User: The target is human fucose mutarotase.

Target sequence: MVALKGVPALLSPELLYALARMGHGDEIVLADLNFPASSICQCGPMEIRADGLGIPQLLEAVLKLLPLDTYVESPAAVMELVPSDKERGLQTPVWTEYESILRRAGCVRALAKIERFEFYERAKKAFAVVATGETALYGNLILRKGVLALNPLL

Starting binder: QSEAELYYEAADHFQKGILYLAYYQLNGGKKSYKNKAKAEFEAVLKLLDKTGFENLYFTKEDVEELLEALN

Backbone model:
Amino acid sequence: MVALKGVPALLSPELLYALARMGHGDEIVLADLNFPASSICQCGPMEIRADGLGIPQLLEAVLKLLPLDTYVESPAAVMELVPSDKERGLQTPVWTEYESILRRAGCVRALAKIERFEFYERAKKAFAVVATGETALYGNLILRKGVLALNPLL
Amino acid sequence: QSEAELYYEAADHFQKGILYLAYYQLNGGKKSYKNKAKAEFEAVLKLLDKTGFENLYFTKEDVEELLEALN
Repeated sequence: MVALKGVPALLSPELLYALARMGHGDEIVLADLNFPASSICQCGPMEIRADGLGIPQLLEAVLKLLPLDTYVESPAAVMELVPSDKERGLQTPVWTEYESILRRAGCVRALAKIERFEFYERAKKAFAVVATGETALYGNLILRKGVLALNPLL
Repeated sequence: QSEAELYYEAADHFQKGILYLAYYQLNGGKKSYKNKAKAEFEAVLKLLDKTGFENLYFTKEDVEELLEALN
């Protein structure tokens, strides 16, 4: 494996490969530390390691290489809080970071929130799961690749 | 050639460049993949020389950084 400086050092060759090979509508999961990446990936997705990286840092780099799908209400989704976490008022400041990063990349759509078991089912069908070192609770993020053509929102 | 077609062509070159970059890194630095990646990124810069990078998901700086990484 040949190491490069700058942008490629943040994005592994396996991740570069996945981003380039995904088709329109394929999904990639950026998984937090608690996500069962290995068992999900036994169902089909390519397992990519990004140990020691946070998801906000990684997301900013990924969006430079991944056009987002504009044929769906939101190309970005997080896992909805379970009822007990909602009741105790659990905060998810990392979602605000995601929204800021997505907006700067031109995505004006709100984050979708997917019920826990539905999130796992979506993840099993993803092209790849990127296992990160993200420690934030509820940090898991699904992104849906769009077409390479001009952004139709313009 | 319409502006939209020009941006589509440039984005296609960009994605091919990323794929060749990944192959370059995964195949022990094979020179042919390096050269192909560079050619694709250079094609992006040439195609967008007069129009700029408006309405694309990547920037001119992104392409230039990738080219620099391949030197």

Reply: All structures and outcomes here are a structural model's predictions, plausible but not measured.

User: What do the binder mutations Tyr8→Ala, Ala11→Gln and Tyr57→Phe do?

Reply: Together they are expected to hurt badly. Ala8 gives up the tyrosine's contact with target Ala149, while Gln11 stays against target Leu148 and Phe57 trades target Leu66 for Leu148. Binder Gln15 also loses its hydrogen bond to target Lys145. No single mutation can be blamed.

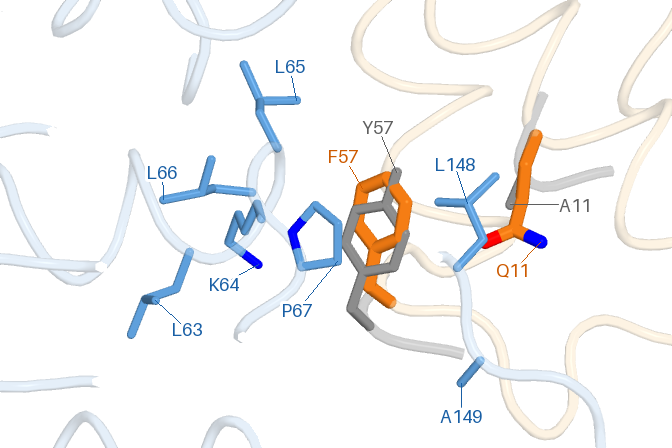
Tyr57→Phe and Ala11→Gln near target Leu65, Pro67 and Leu148, with old side chains gray, new ones orange and target residues blue. Throughout, dashed lines are the polar contacts of just the one model drawn; the text counts only contacts that most of the models share.

User: What about Tyr8→Glu, Gln25→Leu and Asn55→Ile?

Reply: This variant is expected to hurt. The binder shifts, Glu8 leaves target Ala149, and Ile55 meets target Leu148 instead of Leu150 and Leu154. Leu25 touches target Met1 and Pro13 but lacks the glutamine's hydrogen bonds to Val2.

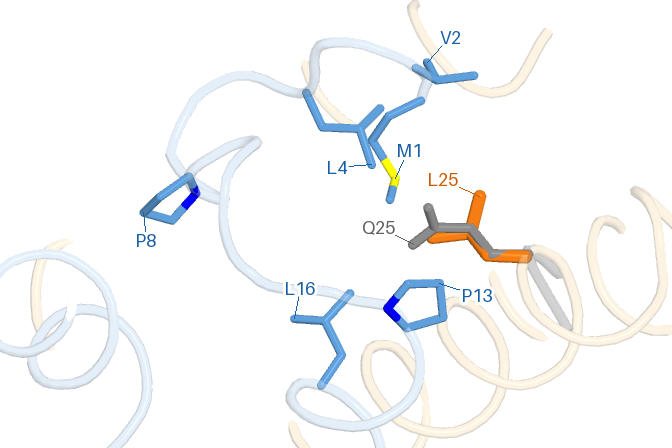
Gln25→Leu near target Met1, Val2 and Pro13.

User: And Tyr7→Ile, Leu26→Ile and Tyr57→Leu?

Reply: They should hurt greatly. The original residues rest on target Leu150, Pro13 and the Lys64 to Pro67 stretch, respectively. Losing the aromatic rings may matter, but the variant cannot be placed reliably enough to tell.

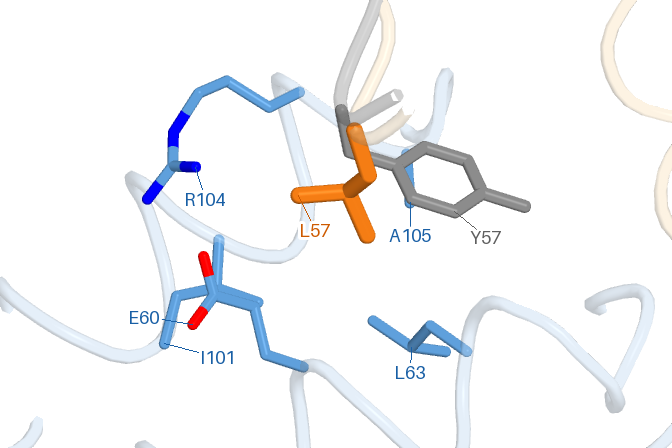
Tyr57→Leu near target Glu60, Leu63 and Arg104, with the old binder overlaid on the new pose.

User: Tyr8→Gln alone?

Reply: It is expected to hurt. Gln8 exchanges contact with target Ala149 for packing against Leu148 and a hydrogen bond to its backbone, while binder Gln15 loses target Ala20. The new bond apparently does not repay those losses.

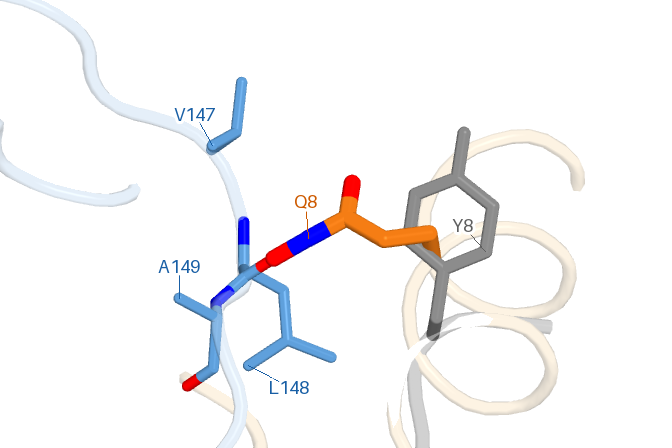
Tyr8→Gln beside target Val147, Leu148 and Ala149.

User: How does Gln15→Val fare?

Reply: It is predicted to hurt severely. Gln15 lies against target Ala20 and Leu148 and hydrogen bonds to Lys145; with valine, no dependable binding arrangement emerges. A short, nonpolar side chain cannot make that bond, and valine also suits helices less well, so both effects may contribute.

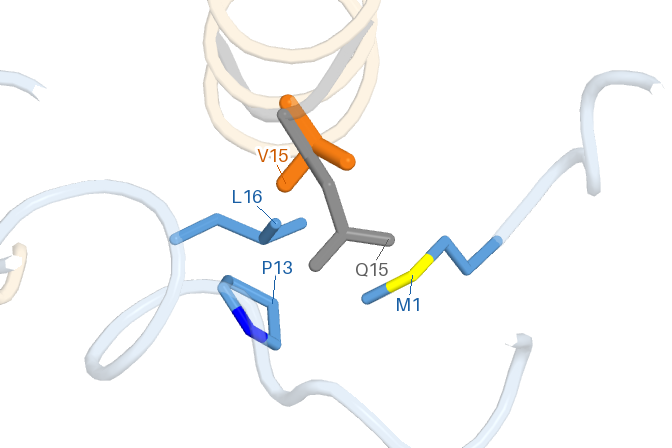
Gln15→Val near target Met1, Pro13 and Leu16, with the old binder overlaid on the new pose.

User: Asp12→Tyr?

Reply: This is likely to hurt, so the start remains the running best. Aspartate only grazes target Leu148, whereas tyrosine settles against it. The contacts do not explain the setback.

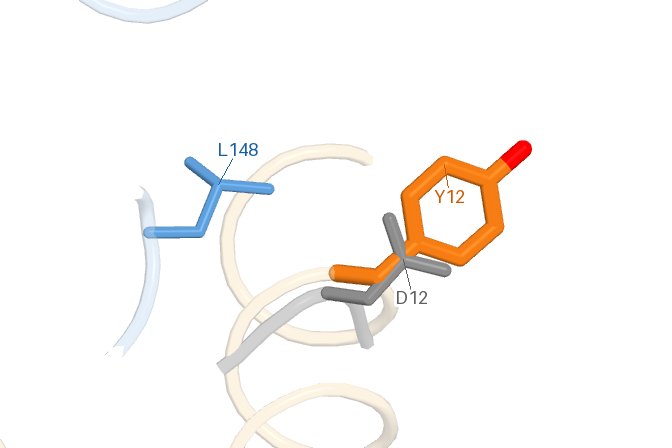
Asp12→Tyr beside target Leu148.

User: What happens with Tyr7→Gln, Tyr24→Ile and Gln25→Ile?

Reply: Expect them to hurt a great deal. Originally, Tyr7 covers target Leu150, while Tyr24 and Gln25 hold target Val2 and Leu4. The variant's placement is too uncertain to say which change matters.

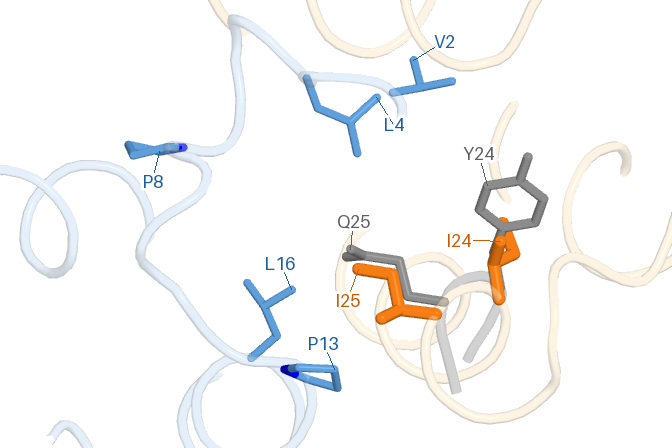
Gln25→Ile and Tyr24→Ile near target Val2, Leu4 and Pro13.

User: And Tyr8→Glu, Tyr23→Lys and Gln25→Met?

Reply: These are expected to help, giving a new running best. Glu8 keeps contact with target Ala149, and Lys23 mostly withdraws from target Tyr17. Met25 drops the hydrogen bonds to target Val2 but stays on Leu4 and Pro13. Flexible, nonpolar methionine may suit that greasy patch, though its effect is not isolated.

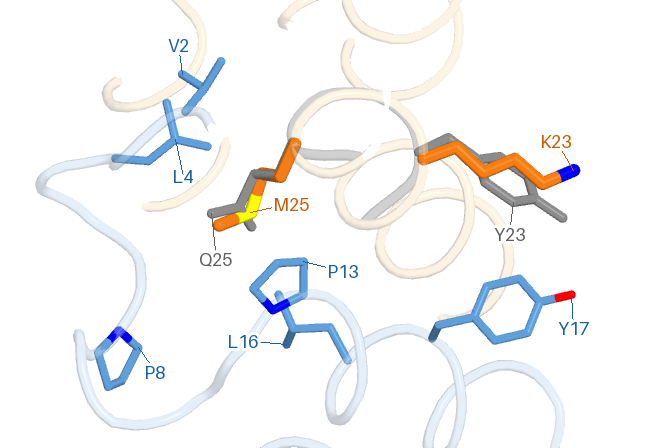
Gln25→Met and Tyr23→Lys near target Leu4, Pro13 and Tyr17.

User: What does Leu66→Phe do on that background?

Reply: It should help slightly, and it is carried forward. The binder's leucine only brushes target Gly6 and Val7, whereas phenylalanine reaches target Leu65. The larger ring probably extends the hydrophobic interface.

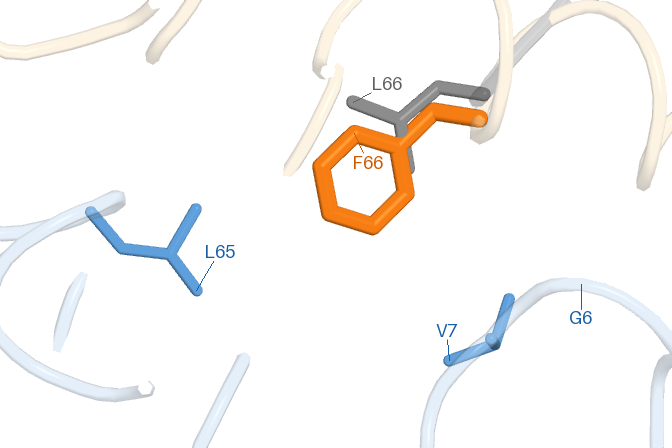
Binder Leu66→Phe near target Gly6, Val7 and Leu65.

User: Gln15→Val, Leu56→Ser and Asp62→Asn?

Reply: The combination is expected to hurt heavily. Val15 loses the bond to target Lys145, Ser56 lets go of target Ala149, and neutral Asn62 forfeits a salt bridge to target Lys64. The binder also shifts. Valine was damaging alone, but the others may contribute.

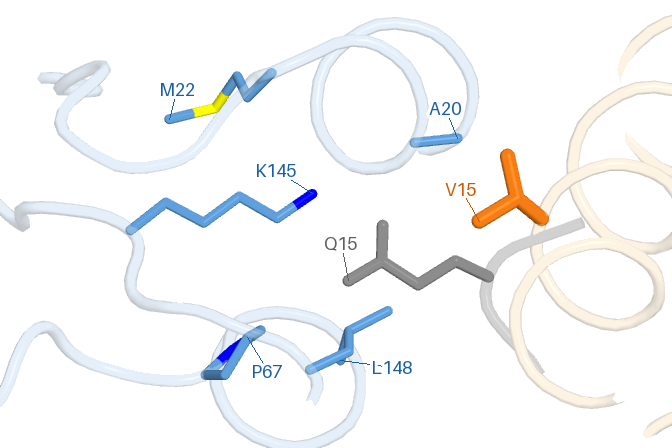
Gln15→Val near target Ala20, Lys145 and Leu148.

User: How about Tyr7→Arg, Lys16→Ala and Asn55→Gly?

Reply: Little change is expected, and the running best stays. Position 7 only skims target Ala149 before and after, and position 16 has no lasting contact. Gly55 gains a backbone hydrogen bond with target Asn151, without evident benefit.

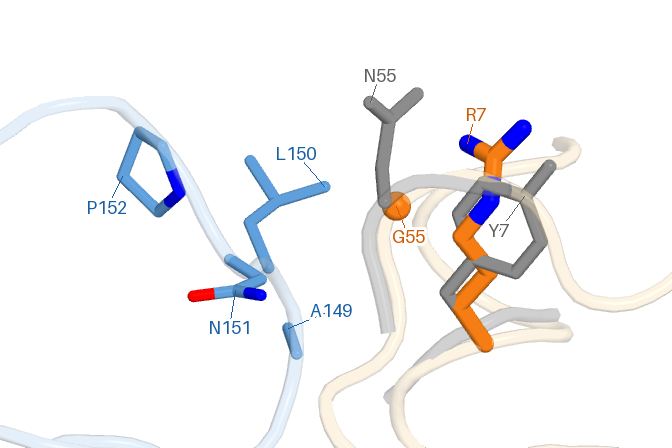
Asn55→Gly and Tyr7→Arg near target Ala149, Leu150 and Asn151.

User: Glu8→Gln, Asp12→Glu and Glu68→Asp?

Reply: They are predicted to help a little, and all are kept. Glu8 only grazes target Ala149 in the running best, whereas Gln8 lies against Leu148 and Ala149 and hydrogen bonds to the latter's backbone. Glu12 remains at the edge of target Leu148, and Asp68 has no stable contact. Gln8 may explain the gain, but it is not isolated here, and it fared worse than tyrosine in the starting binder.

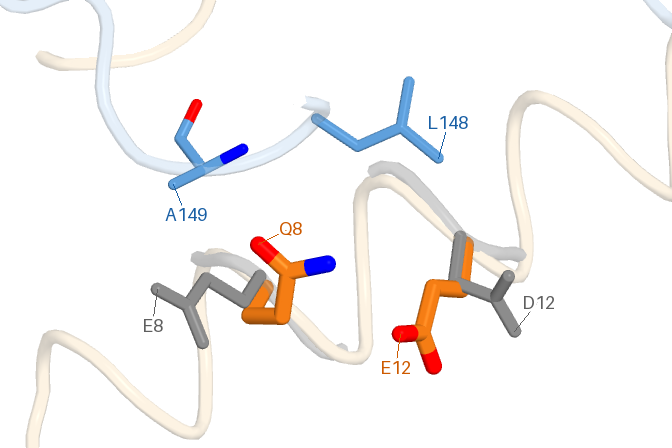
Glu8→Gln and Asp12→Glu beside target Leu148 and Ala149.

User: What about Lys38→Ile?

Reply: It looks neutral and is not kept. Neither side chain, on the binder's second helix, steadily touches the target.

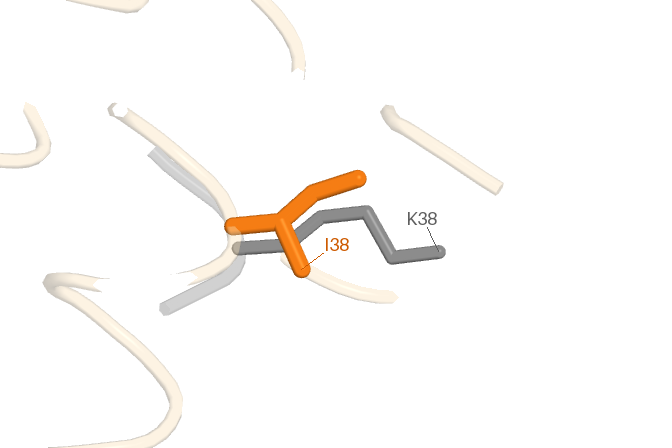
Lys38→Ile, with no target residue close enough to draw.

User: And Ile18→Val?

Reply: It should make little difference, so isoleucine stays. Both residues contact target Leu16, Ala20 and Leu65, suggesting this hydrophobic patch tolerates a slightly smaller side chain.

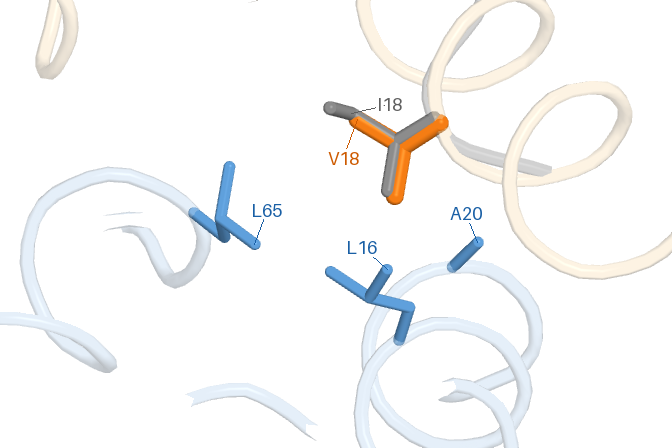
Ile18→Val among target Leu16, Ala20 and Leu65.

User: Met25→Gln, Tyr57→Phe and Phe58→Leu?

Reply: This variant is expected to hurt sharply. Gln25 adds a hydrogen bond to target Val2, beyond the backbone bond Met25 now makes. However, Phe57 loses target Lys64, Leu58 gives up a faint contact with it, and binder Gln15 loses its bond to target Lys145. Both variants containing Phe57 lose that bond, hinting at a role for the tyrosine hydroxyl.

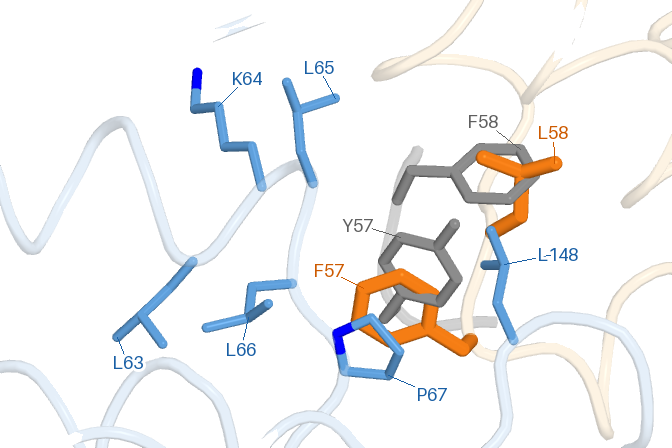
Tyr57→Phe and Phe58→Leu near target Lys64, Leu65 and Pro67.

User: Which design is best overall?

Reply: The one carrying Tyr8→Gln, Asp12→Glu, Tyr23→Lys, Gln25→Met, Leu66→Phe and Glu68→Asp. Together these are expected to help greatly over the start, and the interface is predicted with confidence.

Final binder: QSEAELYQEAAEHFQKGILYLAKYMLNGGKKSYKNKAKAEFEAVLKLLDKTGFENLYFTKEDVEEFLDALN

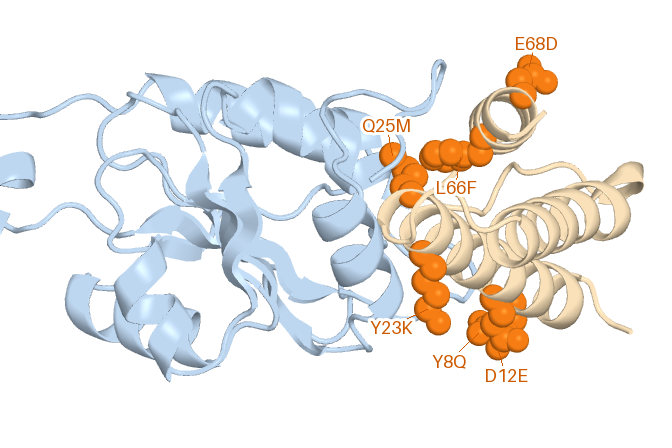
The final complex, with the target pale blue, the binder pale orange and side chains that differ from the start as orange spheres.

User: What does this target want from a binder?

Reply: The predictions favor a helix with a nonpolar face: binder Phe14, Ile18, Leu19, Leu21 and Ala22 cover target Leu4, Leu16, Tyr17, Ala20 and Leu65. Alongside it, they favor glutamine at binder position 15, long and polar enough to hydrogen bond to target Lys145.

Around that core, binder Phe66 adds a slight benefit against target Leu65. With less certainty, because they changed only in groups, the predictions favor binder Met25 against target Leu4 and Pro13, binder Tyr57 along target Lys64 to Pro67, and acidic binder Asp62 opposite target Lys64. Binder position 8 does best in variants where it stays against target Ala149.

They argue against valine at binder position 15, tyrosine at 12 and, tentatively, replacing Tyr57 or putting leucine or isoleucine at 25. An added contact or hydrogen bond does not by itself mean better predicted binding.